Nanobody Mutants Against a Cupin Protein

A phenylalanine, set among aliphatic side chains and flanked by arginine- and histidine-bearing loops, marks this site on a cupin domain-containing protein from Longimicrobium sp.

Target: MKRLSADPPAARAERPSTAVLHDEANVRVIAFHLLPGQQVPPHHSAGTVLVHVVSGTGTLRGDGAEETLGPGESAVYAPGETHSIQCGEGGPLHFLAIISPRPG

Starting nanobody: QVQLVESGGGLVQAGGSLRLSCAASGRTFSSYDMGWFRQAPGKEREFVAAISSSGGSTYYADSVKGRFTISRDNAKNTVYLQMNSLKPEDTAVYYCAASDIGLGGGGLRTFVDYWGQGTQVTVSS

Predicted structure:
């Protein structure tokens, strides 16, 4: 058993900051910290992407859908689904991305 | 900080081949997704190829698929671009690029954290 810290990485002004919390062939776990005005722009993964919001509010976009998520809420992106995550206006967004298999 | 230094550029005739190298120094090379961009005179810098930190996945611009091959040697902290069947349209300054955002080689099109100084490739007709 390996304990992972959910503490956000230090924010970056120029782009979303990240910390890779765990990395192996079947899974990568990444902590994200976004400031208002930042996003992870549309992109896709060959694997499944689970996004879990730790704090703040984010607008998550997928194929034909848009959801606003807050703390404790999650969304799953299918393999190959184009997705984006936009930080809300009310403050920083901290989320975990669990990607299986690890991004290649 | 990481520093990226390209080499292997030069003048080559159409149909010829070149191999570019990018030596990385500083932080752990194996944690970076790596890639190549290029900029022709009067044009914007464009994506060419990327390789994941693990080396398991590669990505190519449509204009170079089948002609260019990206590879990496984590023991030597080096990424390579093998360029075959070169065309005059491939003439550009080629830049090594790296990102540690963690989204894989596909993410390099979105976020580049470190750039090399560039190496000139000139393909004569």
């Amino acid at each position: 058993m390996k304990r992972l810290s959910a503490d956000p990485p230090a924010a970056r002004a120029e782009r979303p900051s990240t910390a890779v919390l765990h990395d192996e062939a079947n899974v990568r776990v990444i902590a994200f910290h976004l400031l208002p005005g930042q996003q992870v722009p549309p992109h896709h993964s060959a694997g499944t992407v689970l996004v879990h919001v730790v704090s703040g509010t984010g607008t998550l976009r997928g194929d034909g859908a848009e959801e606003t998520l807050g703390p404790g809420e999650s969304a799953v992106y299918a393999p190959g689904e184009t997705h984006s995550i936009q930080c809300g206006e009310g403050g920083p967004l901290h989320f975990l991305a669990i990607i299986s298999p690890r991004p290649g | 900080q990481v520093q990226l230094v390209e080499s292997g550029g030069g003048l080559v005739q159409a149909g010829g081949s070149l191999r570019l190298s990018c030596a990385a120094s500083g932080r752990t090379f194996s944690s970076y997704d790596m890639g190549w961009f290029r900029q022709a005179p009067g044009k914007e810098r464009e994506f060419v190829a990327a390789i994941s930190s693990s080396g398991g996945s590669t990505y190519y611009a449509d204009s170079v698929k089948g002609r260019f091959t990206i590879s990496r040697d984590n023991a030597k902290n080096t990424v390579y671009l093998q360029m075959n069947s070169l065309k005059p349209e491939d003439t550009a300054v080629y830049y090594c690029a790296a990102s540690d955002i963690g989204l894989g080689g596909g993410g390099l099109r979105t976020f580049v954290d470190y750039w090399g100084q560039g190496t000139q490739v000139t393909v004569s007709s």

All structures and outcomes here are computed predictions, plausible but never measured. Numbering runs sequentially along each chain, not by antibody convention. Mutations are in the nanobody, in CDR2 (positions 52–57 here) or CDR3 (100–113). Each mutant is built on and compared with the reference, the best design so far.

1. Ser53 grazes target Arg28, to which the Gly102 backbone hydrogen-bonds. Does alanine in place of both favour binding or disfavour it? Prediction: it strongly disfavours it. No reliable pose emerges. A methyl at 102 may crowd the backbone's approach, but the mutations cannot be separated.

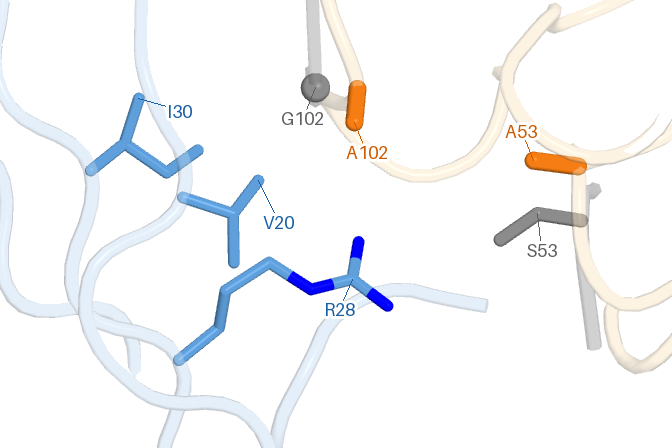
Alanines at 53 and 102 near target Val20, Arg28 and Ile30, with old side chains gray, new ones orange and target residues blue. Throughout, dashed lines are the polar contacts of just the one model drawn; the text counts only contacts that most of the models share.

2. Gly102 bonds to target Arg28, and Asp113 forms salt bridges with target Arg12 and Arg15. Could you say whether isoleucine in place of Gly102, with tyrosine in place of Asp113, is favourable? Prediction: no, highly unfavourable. The placement becomes uncertain. Added bulk, lost charge pairing or both could be responsible.

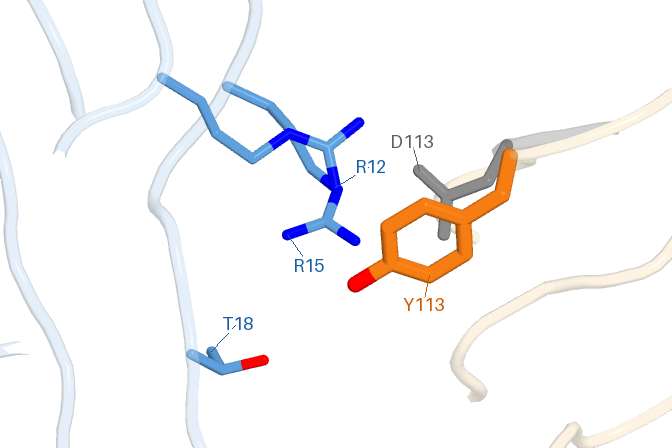
Tyrosine in place of Asp113, laid onto the reference pose near target Arg12, Arg15 and Thr18.

3. Gly106 only brushes target Gly104. Is binding diminished with isoleucine in place of Gly106? Prediction: no, it is enhanced. Ile106 packs against target His44, probably covering ring surface that glycine cannot reach. This mutant becomes the reference.

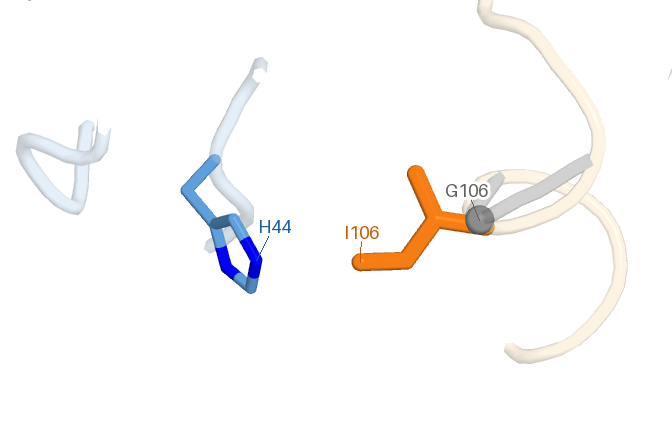
Isoleucine in place of Gly106, beside target His44.

4. Asp100 forms a salt bridge with target Arg15. Does histidine in place of Asp100 help binding or hinder it? Prediction: it hinders it greatly. No dependable pose is found. The charge pair goes, but the trouble may instead be fitting a bulky ring here.

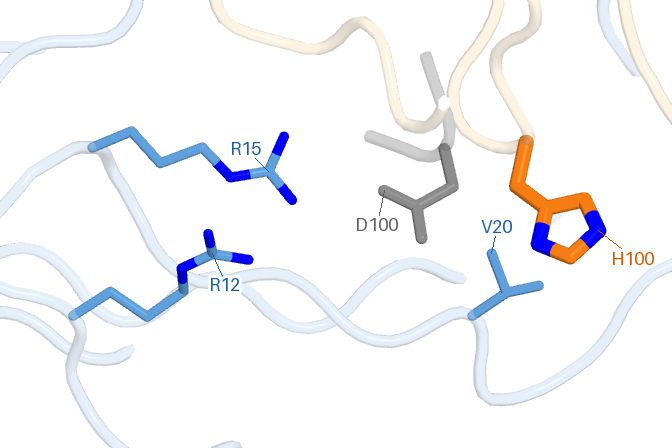
Histidine in place of Asp100, with target Arg12, Arg15 and Val20.

5. Leu103 rests against target Phe32. Is tryptophan in place of Leu103 a favourable change? Prediction: no, very unfavourable. The model cannot settle on a complex. Tryptophan is hydrophobic too, but its rigid double ring is probably too large.

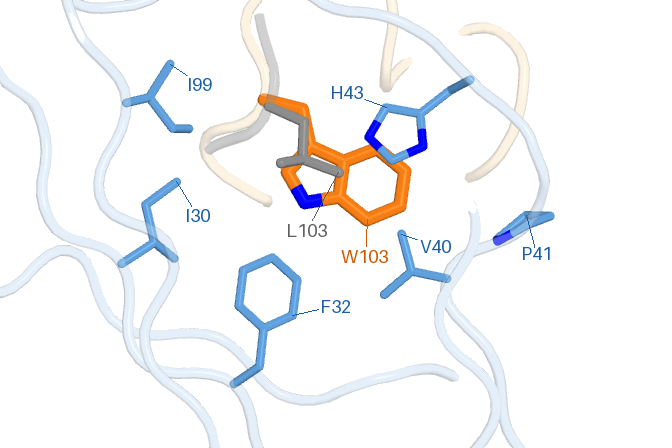
Tryptophan in place of Leu103, with target Ile30, Phe32, Val40, His43 and Ile99.

6. Does histidine in place of Leu103, the partner of target Phe32, diminish binding? Prediction: yes, severely. Again the pose is uncertain. A flat, polar ring seems a poor substitute for a branched hydrocarbon in these largely greasy surroundings.

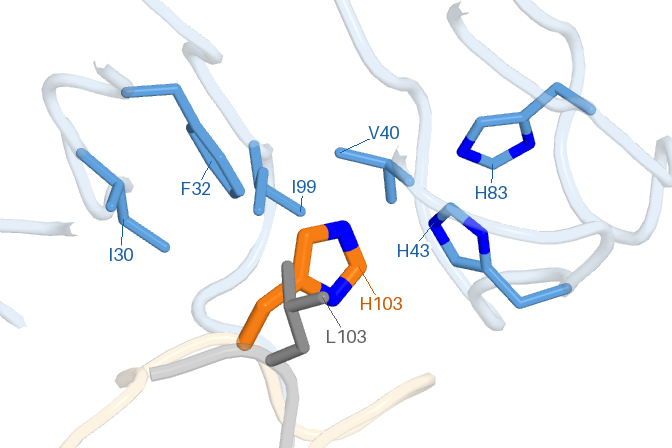
Histidine in place of Leu103, with target Phe32, His43, His83 and Ile99.

7. Ser52 lies against target Gly104, and Thr110 against target Pro41. Do glycine in place of Ser52 and leucine in place of Thr110 favour binding or disfavour it? Prediction: they favour it. Gly52 keeps only a glancing contact, while Leu110 spans target Pro41 and His43. Leucine's longer nonpolar reach is a plausible cause, though neither mutation is tried alone. Both enter the reference.

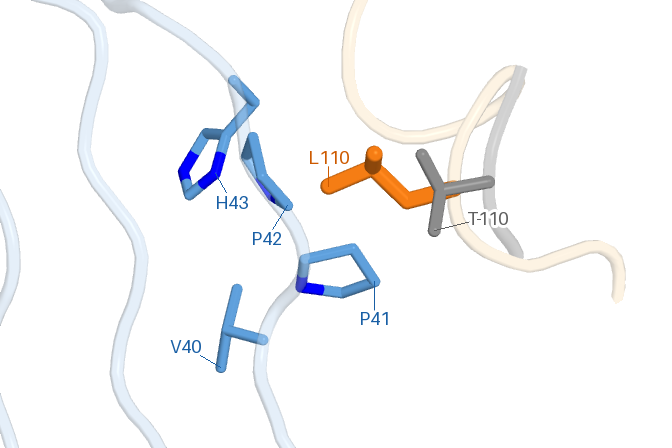
Leucine in place of Thr110, with target Val40, Pro41, Pro42 and His43.

8. Arg109 has no lasting contact with the target. Would tyrosine in place of Arg109 be favourable? Prediction: no, markedly unfavourable. Tyr109 finds no partner either. Asp100 gains a salt bridge to target Arg12, but Ile101 loses its backbone bond to target Thr18 and Leu103 leaves target Phe32. The effect looks indirect, perhaps through the shape of CDR3.

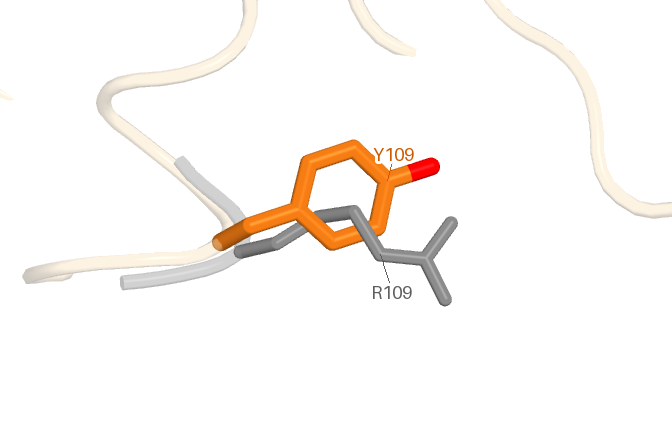
Tyrosine in place of Arg109, with no target residue near enough to draw.

9. Is binding diminished when tyrosine in place of Leu103 alters the contact with target Phe32? Prediction: yes, greatly. Tyr103 lies against target His43, Ser45, Ile99 and Pro103 instead. Elsewhere, Asp100 reaches target Arg12, Ile106 target His43 and Leu110 target Val40, but the bond from Ile101 to target Thr18 breaks. The ring apparently cannot take leucine's seat and displaces the loop.

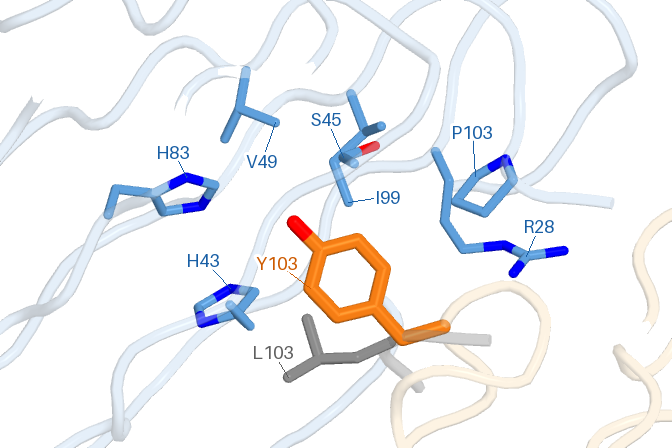
Tyrosine in place of Leu103, with target His43, Ser45, Ile99 and Pro103.

10. Leu103 contacts target Phe32, while the nanobody's Gly104 skims target Arg28, Pro103 and Gly104. Does aspartate in place of both favour binding or disfavour it? Prediction: it heavily disfavours it. No credible pose remains. Burying carboxylates near hydrophobic residues is probably costly, though either mutation could be to blame.

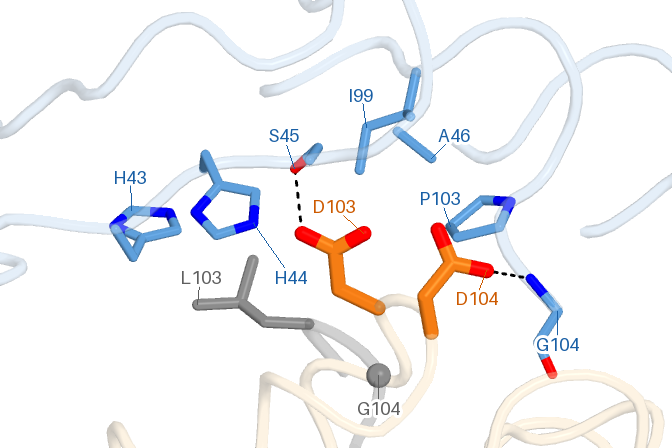
Aspartates at nanobody positions 103 and 104, near target His43, His44, Ile99 and Pro103.

11. The nanobody's Gly102 bonds to target Arg28, which its Gly104 grazes along with the target's last residues. Is aspartate in place of Gly102, with serine in place of Gly104, favourable? Prediction: no, strongly unfavourable. The complex is poorly defined, despite an acid offered near an arginine. This stretch may need glycine's smallness and flexibility, but every mutation at these positions comes paired with another.

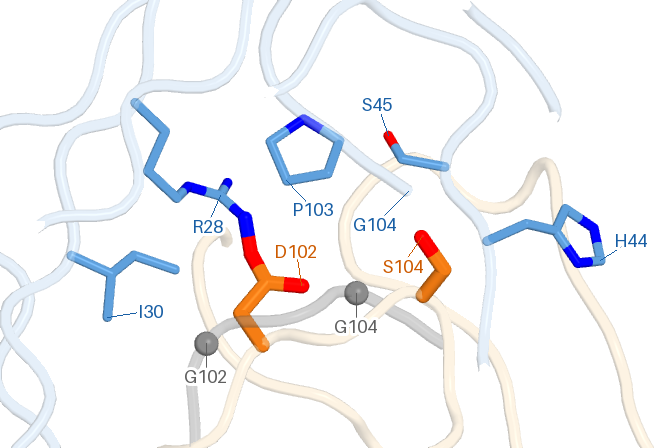
Aspartate at nanobody position 102 and serine at 104, near target Arg28, Ile30, His44 and Pro103.

12. Asp100 pairs with target Arg15, and Gly107 has no steady partner. Is binding diminished with glycine in place of Asp100 and leucine in place of Gly107? Prediction: no, it is enhanced. The Gly100 backbone bonds to target Thr18, and Leu107 covers target Pro41 and His43. Ile106 also reaches that histidine as Leu110 leaves it, and Ile101 stops packing on target Thr18 but keeps its backbone bond. The salt bridge is thus dispensable in this pairing, suggesting that histidine at 100 suffers from bulk. Both mutations join the reference, their shares unresolved.

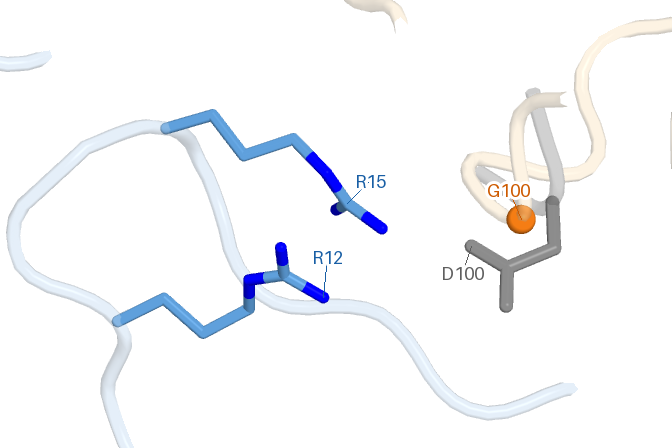
Glycine in place of Asp100, with target Arg12 and Arg15.

13. Ser54 now hydrogen-bonds to target Gly104 through backbone and side chain, and Ile106 lies against target His43 and His44. Do glycine in place of Ser54 and proline in place of Ile106 help or hinder binding? Prediction: they hinder it greatly. Gly54 loses those bonds, Ser53 loses its own to target Gly104, and Pro106 retains only target His43. Either a looser CDR2 grip or a stiffer CDR3 could explain this.

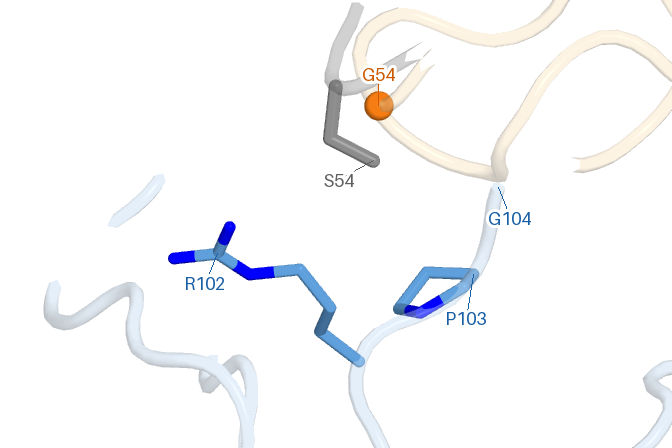
Glycine in place of Ser54, with target Arg102, Pro103 and Gly104.

14. Ser54 bonds to target Gly104, which Gly55 just brushes. Could you say whether asparagine in place of Ser54, with tyrosine in place of Gly55, is favourable? Prediction: no, unfavourable. Both pack against target Arg102 and Gly104 and bond to the latter's backbone. Asn54 also bonds to target Arg102 and Pro103, and Tyr55 to target Ala25. However, Ser53 loses its bond to target Arg28 and Leu103 its contact with target His43, losses that may outweigh the gains.

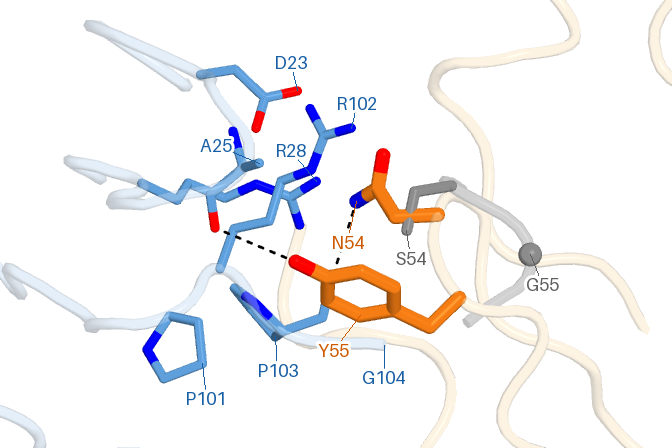
Asparagine at 54 and tyrosine at 55, near target Ala25, Arg28, Arg102, Pro103 and Gly104.

15. In the current reference, Leu103 touches target Phe32 and His43. Does tyrosine in place of Leu103 diminish binding in this setting? Prediction: yes, severely. Tyr103 packs against target Ile30, His43 and Ile99 and hydrogen-bonds to target His83, while Ile101 regains packing on target Thr18. Yet target Phe32 is abandoned and Leu107 slips off target Pro41, again suggesting a mismatch of shape.

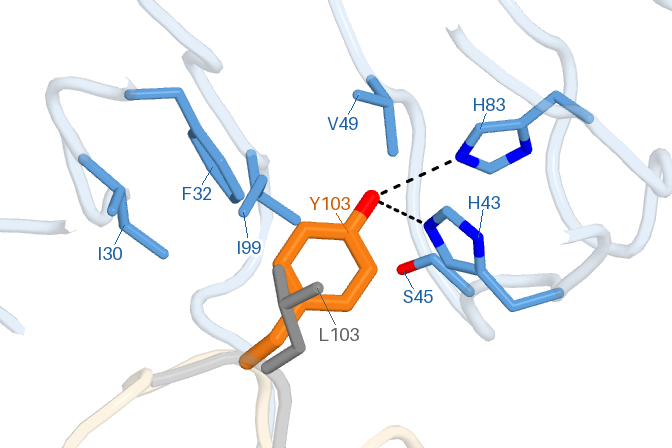
Tyrosine in place of Leu103, with target Ile30, Phe32, His43, His83 and Ile99.

16. Ser57 lies against target Gly104, while Ile101 packs on target Arg15 and bonds through its backbone to target Thr18. Do asparagine in place of Ser57 and tyrosine in place of Ile101 favour binding or disfavour it? Prediction: they strongly disfavour it. Asn57 keeps the same partner, and Tyr101 covers target Arg15 and Pro16 but loses the backbone bond. That loss is a plausible cause, though not isolated.

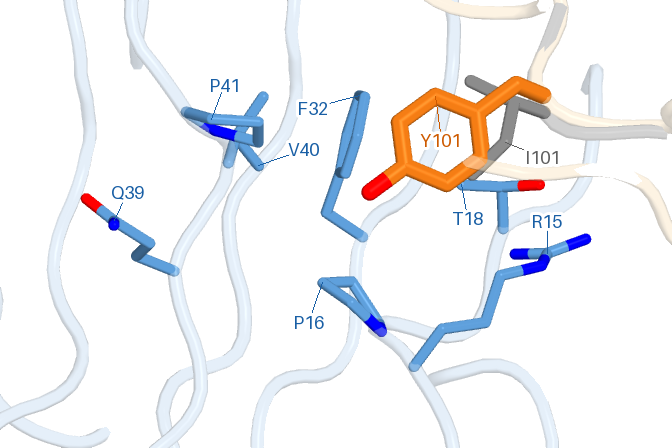
Tyrosine in place of Ile101, with target Arg15, Pro16, Thr18 and Phe32.

The best design is mutant 12, carrying Gly52, Gly100, Ile106, Leu107 and Leu110. It is predicted to bind far better than the start, with a confidently modelled interface.

Final nanobody: QVQLVESGGGLVQAGGSLRLSCAASGRTFSSYDMGWFRQAPGKEREFVAAIGSSGGSTYYADSVKGRFTISRDNAKNTVYLQMNSLKPEDTAVYYCAASGIGLGGILLRLFVDYWGQGTQVTVSS

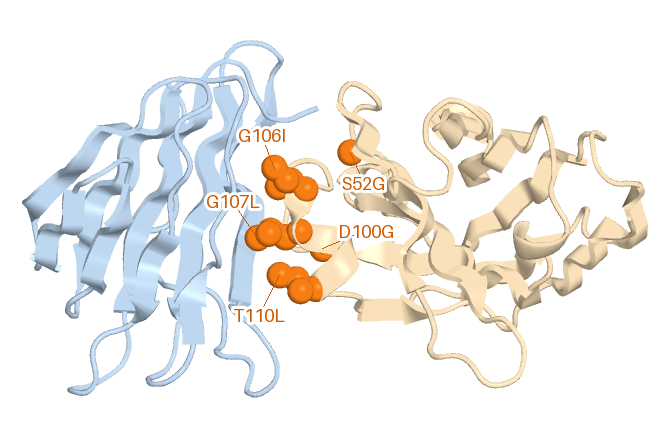
The final complex, with the target pale blue, the nanobody pale orange and side chains differing from the start as orange spheres.

For this target, the predictions favour leucine at nanobody position 103 against target Phe32, and branched hydrocarbons at 106, 107 and 110 over target Pro41, His43 and His44. They favour close backbone contact, with Gly100 and Ile101 bonding to target Thr18 and Gly102 to target Arg28. In CDR2, the small polar Ser53 and Ser54 hold target Gly104. The preferred design also keeps Phe111 against target Arg15, Pro16 and Pro41, and acidic Asp113 between target Arg12 and Arg15, though neither is tested alone.

The predictions argue against aromatic rings at 103, histidine at 100 and tyrosine at 109. More tentatively, they discourage side chains at 102 and 104, charge at 103, and extra contacts gained at the expense of those with target Thr18, Arg28 or Phe32.